# Mutating a minibinder against a DUF7605 domain-containing protein

The target is a DUF7605 domain-containing protein from Pleosporales.

Target sequence: MFYLTLHLGHAHNNTRSALRTLTGTLRHRKDLILYGVENAAEHFHSELSSLRTDAFSSIRTAFVGQLMEDTYHAANMEYGSGSDRRRKDLITNRFGSRSLFDSHRRFFKDRFRGIANELEAQVKESVDQQVALIETDLQMLRDENVVLESERNPEFRSRVAAEVDRARAQLDRIGRAVEDVVNAARGDADMTG

Starting binder: MTDEELSVVLSRLADLLASSTSAIDSDPDLSGADKAGYKVFIVSFILDAAEDVLDSFEEEDDE

Predicted structure:
């Protein structure tokens, strides 16, 4: 009685310890993913705040000067009689031109796109790094727990297979729900409903 | 749980993660943010599955 109880208790303790290590590691890596996403979001908001500040002050700031640099250069090359009027005309025509406002809009649109692309890249990198480490952790734990064929238990294997199959079915439902959201978004773009 | 039972669980979870991430990465209609979101969900689901197996084992011991 005592020897069987001690032997079985030892086997259960090692198995539980391995599962607790797995769940603890998965939880930690999930927390690192969430932390990395939060840091990327904070950086994104900081970059947006800087972009809004630049847009708000664009009339009097170096941004207008950068876009106007060729026009200012041409105005500085004016000399002789009537040069003040020609300088004013060059600058006034540039400010009145539709192409300056289109250039201003494109400049800020391109900066916003760059900031959004950086957020996406940072989120993707954080997730992919941790997923790769999880794959390595699972492989290492599996390799450490190789089992002789003579120790198989068909009833337990059936129970574990059922639990994993239940998990796979839930992932399949989520995959279909994602496809439904994507298709609805495409339907909204192409047609009503 | 025996070492065989643990090995089966680990093998199935590893296969599930690899096949799911491969399917996500291969989908040209998903943005990078969507791919990342689904991978986080898969990690959470694997964690929940591992915890369910552990809980099921502990319930059996209480019997």
């Amino acid at each position: 009685m005592f020897y069987l109880t001690l032997h079985l208790g030892h086997a259960h303790n090692n198995t539980r310890s391995a599962l607790r290590t797995l769940t603890g590691t998965l939880r930690h890596r999930k927390d690192l993913i969430l932390y990395g996403v939060e840091n990327a979001a904070e950086h994104f908001h900081s970059e947006l705040s800087s972009l809004r500040t630049d847009a708000f002050s664009s009339i009097r700031t170096a941004f207008v000067g950068q876009l106007m640099e060729d026009t200012y250069h041409a105005a500085n090359m004016e000399y002789g009689s009537g040069s003040d009027r020609r300088r004013k005309d060059l600058i006034t025509n540039r400010f009145g031109s539709r192409s300056l406002f289109d250039s201003h809009r494109r400049f800020f649109k391109d900066r916003f796109r760059g900031i959004a692309n950086e957020l996406e890249a940072q989120v993707k990198e954080s997730v992919d790094q941790q997923v790769a480490l999880i794959e390595t952790d699972l492989q290492m734990l599996r390799d450490e727990n190789v089992v002789l064929e003579s120790e198989r238990n068909p009833e337990f294997r059936s129970r574990v297979a059922a639990e994993v199959d239940r998990a796979r079915a839930q992932l399949d439902r989520i995959g279909r729900a994602v496809e439904d959201v994507v298709n609805a978004a495409r339907g909204d773009a192409d047609m009503t409903g | 749980m025996t070492d065989e039972e643990l090995s089966v669980v680990l093998s199935r979870l590893a296969d599930l993660l690899a096949s799911s991430t491969s399917a996500i990465d291969s989908d040209p209609d998903l943005s990078g943010a969507d791919k990342a979101g689904y991978k986080v969900f898969i990690v959470s689901f694997i964690l929940d599955a591992a915890e369910d197996v552990l809980d099921s084992f502990e319930e059996e011991d209480d019997e």

Every structure and every change in binding described here is a computational prediction, unconfirmed by measurement.

## Round 1: A33L

What A33L does, basically, is boost predicted binding by a large margin. The starting binder cannot be placed reliably on the target. With leucine in helix 2 it settles, L33 lying against target V123 and its backbone hydrogen bonding to target E120. The larger hydrophobic side chain plausibly supplies an anchor that alanine lacks. A33L becomes the baseline.

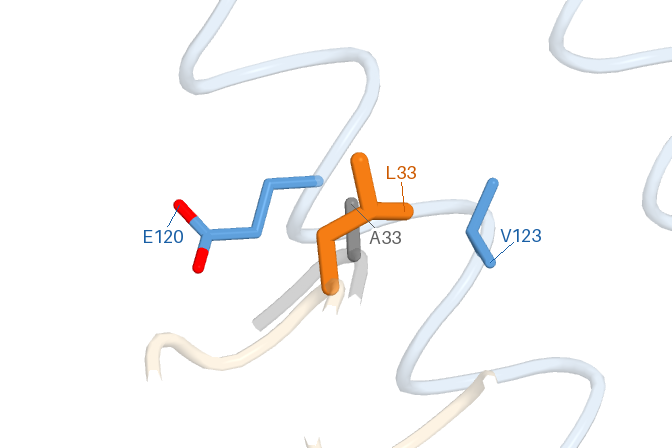
A33L beside target E120 and V123, with the old side chain gray, the new one orange and target residues blue. Only one of the repeated predictions is pictured each time, with dashes for its possible hydrogen bonds; the text counts only contacts that most of the models share.

## Round 2: L6V

Under L6V, the interface is predicted to become weaker. In helix 1, L6 rests against target T15 and N145, whereas valine only grazes target L19. The binder shifts, and its S7 and V53 lose target V147 and L19, respectively. Valine may lack the shape to hold this end in place, so leucine stays.

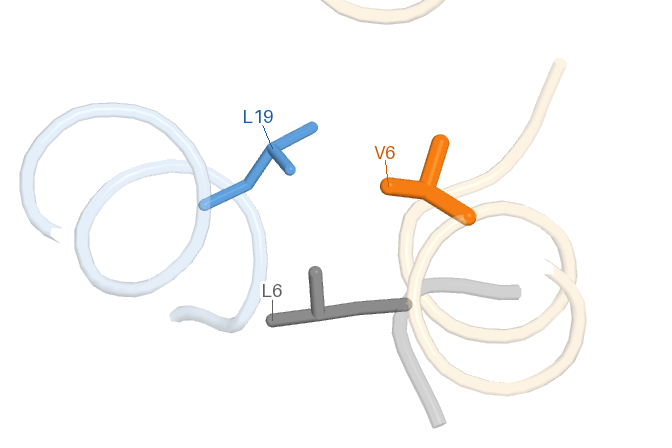
L6V near target L19, with the old binder laid onto the new pose.

## Round 3: L47W

The L47W variant's modelled binding falls short of the baseline's. L47, in helix 2, nestles among T23, L26 and R27 on a target helix. Tryptophan keeps target L26 but trades the others for K30, which loses its hydrogen bond to binder S44. Helix 1 gains some packing, but binder D25 comes close to the like-charged target D128. The ring is probably too bulky here and is not kept.

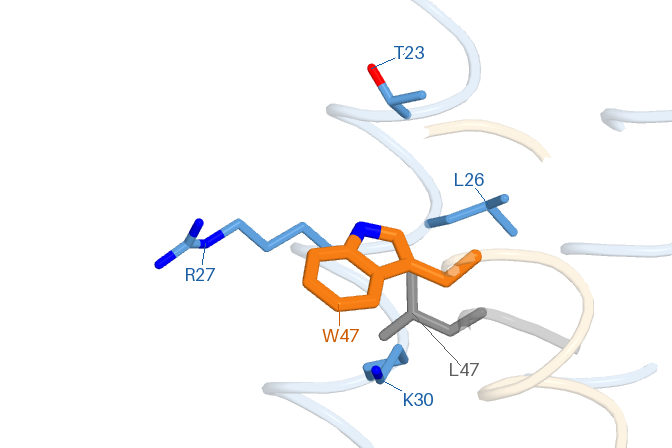
L47W with target T23, L26, R27 and K30.

## Round 4: A50G

Introduced into this binder, A50G severely impairs predicted binding. A50 only brushes target L19, L22 and T23, yet with glycine the binder has no dependable placement. Such light contacts hardly explain the loss; more likely, glycine's flexibility destabilizes helix 2. Alanine stays.

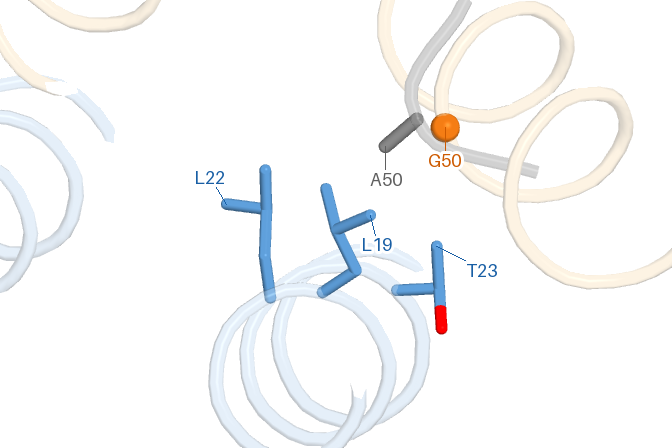
A50G with target L19, L22 and T23.

## Round 5: A36S

The A36S variant looks, by prediction, like a better binder than the baseline. Alanine and serine both sit against target V127 from helix 2, so the local contact does not explain the gain. Elsewhere, binder L13 and L33 pick up packing with target L138 and E120, respectively, while binder S7 loses target V147. A subtle reseating may be responsible. The baseline is now A33L+A36S.

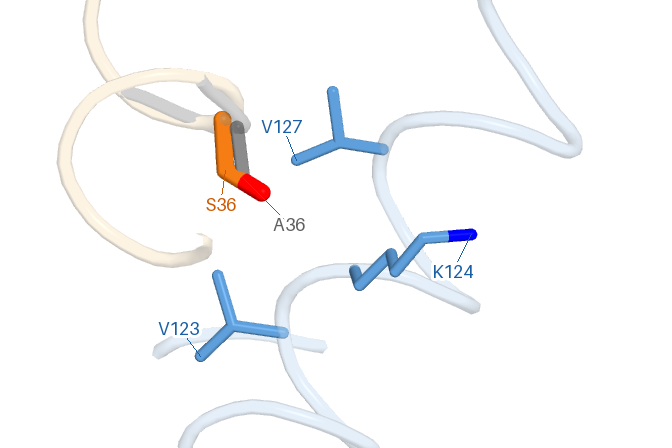
A36S with target V123, K124 and V127, the old binder superposed on the new pose.

## Round 6: Y38H

Y38H reduces computed binding. The tyrosine reaches from helix 2 to target V181 and A185, while histidine finds no lasting partner. Binder E58 gains target R16, but binder M1 loses its backbone hydrogen bond to target H12. The smaller, more polar ring seems a poor match for this hydrophobic patch, and tyrosine is retained.

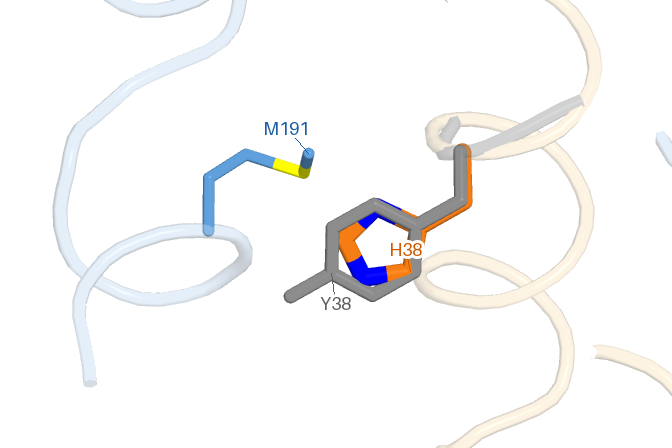
Y38H with target M191, the old binder laid onto the new pose.

## Round 7: L33P

With L33P, the interface is expected to weaken. Leucine contacts target E120 and V123; proline keeps only E120, and neighbouring binder G32 loses its backbone hydrogen bond to that glutamate. Proline probably both constrains the backbone and removes the hydrophobic reach that made leucine preferable to alanine. L33 stays.

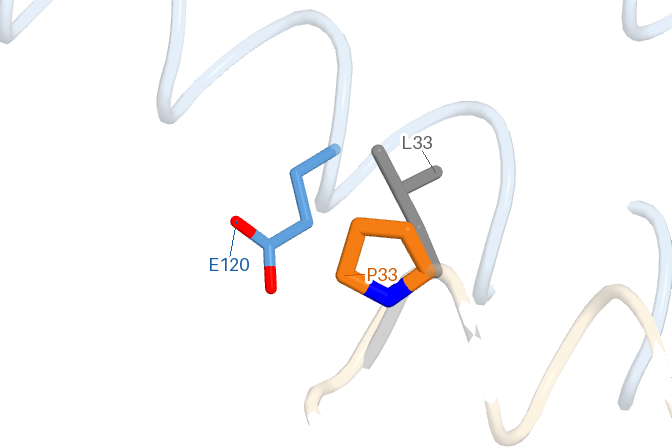
L33P beside target E120, the old binder superposed on the new pose.

## Round 8: E5N

In predicted binding, the E5N variant underperforms the baseline. E5, in helix 1, lies against target V160, whereas asparagine merely skims target R157. No salt bridge is lost, so the cost may come from shortening the side chain, although the charge changes too. The mutation is dropped.

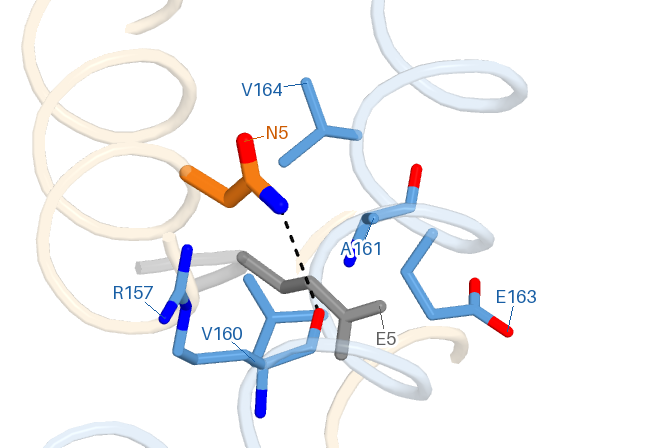
E5N with target R157, V160, A161, E163 and V164.

## Round 9: L6I

Placed in this binder, L6I impairs modelled binding. Isoleucine keeps leucine's contact with target T15 but not N145, and the binder moves. Target H12 now hydrogen bonds to binder D3 instead of M1, and binder L13 leaves target L138. Since valine and isoleucine both branch at the beta carbon, shape probably matters here beyond hydrophobicity. L6 remains.

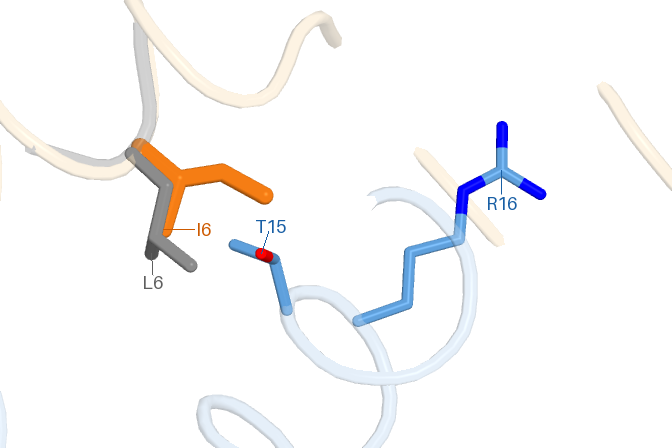
L6I with target T15 and R16, the old binder laid onto the new pose.

## Round 10: Y38V

The Y38V variant is predicted to be a far worse binder than the baseline. Valine contacts target V178 instead of V181 and A185. Binder R12 and L16 gain target V164 and R168, respectively, but binder M1 again loses its bond to target H12. Taken with histidine, this suggests that the position needs tyrosine's reach and broad ring. Y38 stays.

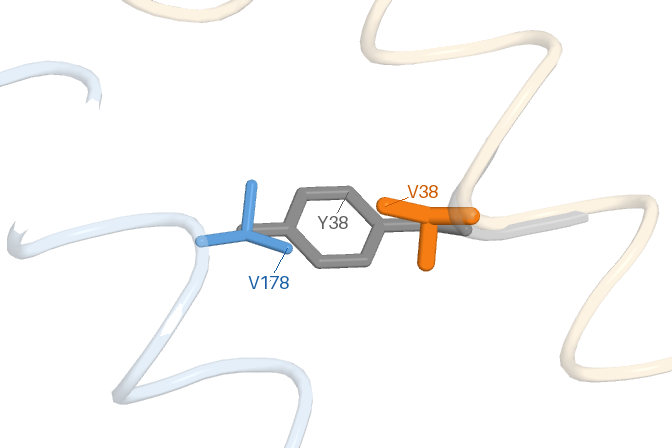
Y38V beside target V178, the old binder superposed on the new pose.

## Round 11: D3K

What D3K does is strengthen predicted binding. Early in helix 1, aspartate hydrogen bonds to target T15 and touches target L148. Lysine instead lies along N145 in a target loop and hydrogen bonds to the backbone of V146. Further along, binder S7 regains target V147, binder S11 hydrogen bonds to target R142, and binder R12 meets target V164.

Lysine forms no salt bridge, so its advantage may lie in being a long hydrogen-bond donor that helps seat the helix against the loop. The baseline becomes D3K+A33L+A36S.

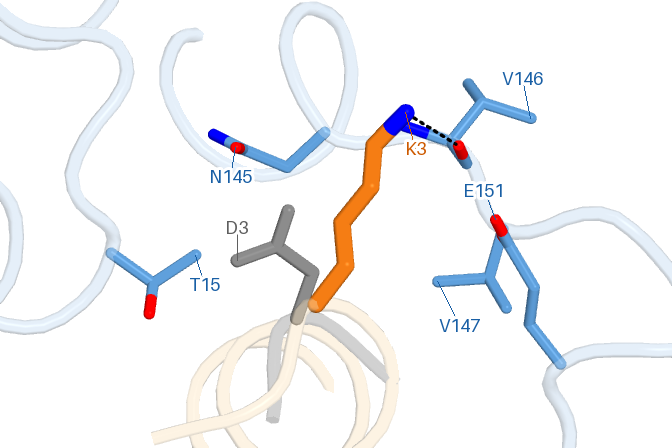
D3K with target T15, N145, V146, V147 and E151, the old binder laid onto the new pose.

## Round 12: S7P

Under S7P, the modelled interface becomes much weaker. Serine touches target V147, while proline moves to target N145 and V146. Binder L6 gains target L19, but binder V8, R12 and L16 lose target F156, V160 and V164, respectively. Losses over successive turns suggest that proline, lacking a backbone NH, distorts helix 1. Serine is kept.

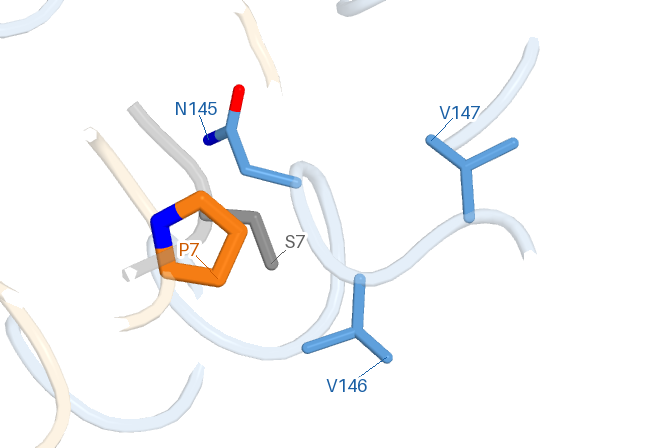
S7P with target N145, V146 and V147.

## Round 13: E4Q

The E4Q variant's predicted binding roughly parallels the baseline's. From helix 1, E4 contacts target V147, E151, R152 and N153, hydrogen bonds to the N153 backbone and forms a salt bridge with target R157. Glutamine gives up N153 and the salt bridge, but keeps the other packing and bonds to the target E151 backbone. The charge appears dispensable when the loop stays engaged. With no gain, E4 stays.

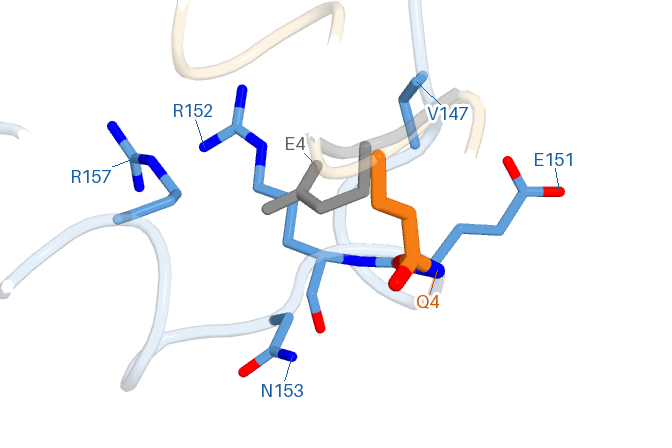
E4Q with target V147, E151, R152, N153 and R157.

## Round 14: R12Q

In this binder, R12Q has essentially no effect on computed binding. Both side chains extend from helix 1 across target V160, A161 and V164, suggesting that their aliphatic stems matter more than their tips. Binder L17 gains target V131, and binder D29 leaves the like-charged target E179, while binder S7 and D61 lose target V147 and R16, respectively. These changes may cancel, and R12 is retained.

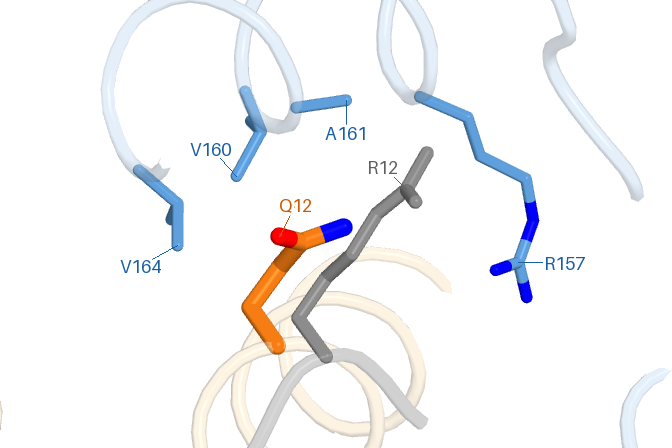
R12Q with target R157, V160, A161 and V164.

## Round 15: A14H

The A14H variant looks like neither a better nor a worse binder than the baseline in the prediction. A14, in helix 1, touches target L138 and R142. Histidine keeps both, adds target E135 and Q139, and hydrogen bonds to R142, while binder D61 loses target R16. The cost of desolvating a polar ring may offset the added contacts. Alanine stays.

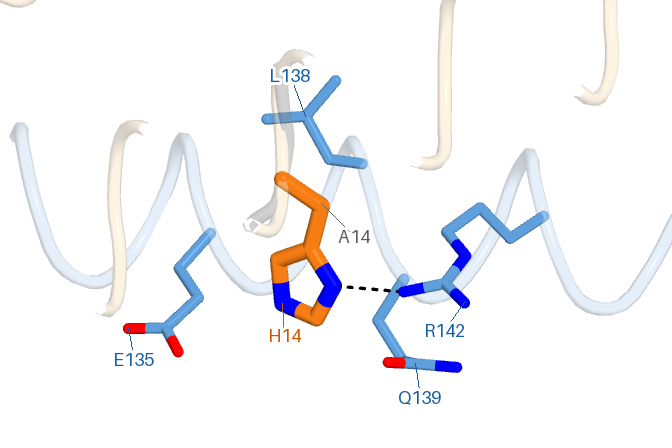
A14H with target E135, L138, Q139 and R142.

## Round 16: S36F

S36F lowers predicted binding. Serine touches only target V127, and phenylalanine spreads onto target V123 and K124 as well, but binder G32 loses its backbone hydrogen bond to target E120. The ring may prop this end of helix 2 away from the target. Serine remains the best of the residues tried here.

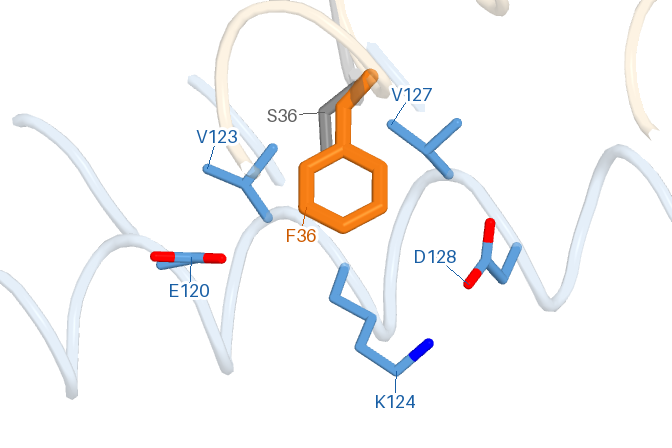
S36F with target E120, V123, K124, V127 and D128.

## The resulting design: D3K+A33L+A36S

The best design overall is D3K+A33L+A36S. It is predicted to bind far better than the start, with a confidently modelled interface.

Final binder: MTKEELSVVLSRLADLLASSTSAIDSDPDLSGLDKSGYKVFIVSFILDAAEDVLDSFEEEDDE

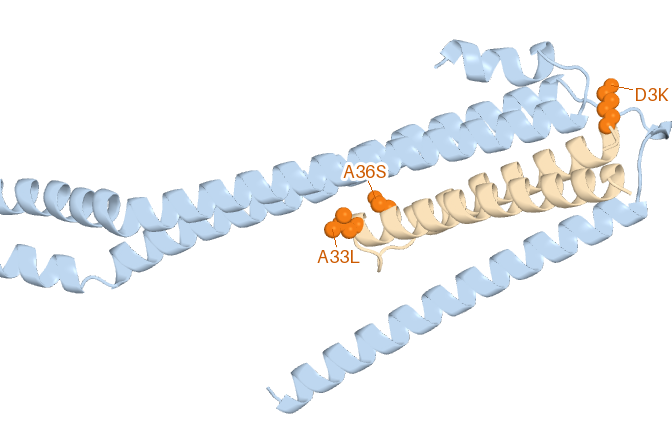
The whole final complex, with the target pale blue, the binder pale orange and the side chains of D3K+A33L+A36S as orange spheres.

## What this target wants from a binder

The predictions favor a pair of helices with largely hydrophobic contact faces. On helix 1, binder V8, R12 and L16 follow the target helix from F156 to R168, while binder L10, L13 and L17 cover the target stretch from I134 to R142. On helix 2, binder F41 and I42 meet target L171, and binder I46, L47, V53 and L54 line the target from L19 to R27. Salt bridges join binder K39, E51, E58 and D61 to target D128, R27, R20 and R16, respectively, although no round tests them directly.

At the tested binder positions, the predictions favor lysine at 3 to reach the target loop, leucine at 33 against target V123, and a small serine at 36 beside target V127. They also favor keeping glutamate at 5, leucine at 6 and 47, and alanine at 50. Tyrosine is preferred at 38, though it is not among the final model's contacts. Glutamine at 4 or 12 and histidine at 14 are tolerated without benefit.

They disfavor proline at 7 or 33, glycine at 50, beta branching at 6, bulky aromatics at 36 or 47, and smaller replacements at 5 or 38. Extra contacts alone do not assure better predicted binding: the side chains that fare best seem to be those that fit while leaving both helices seated.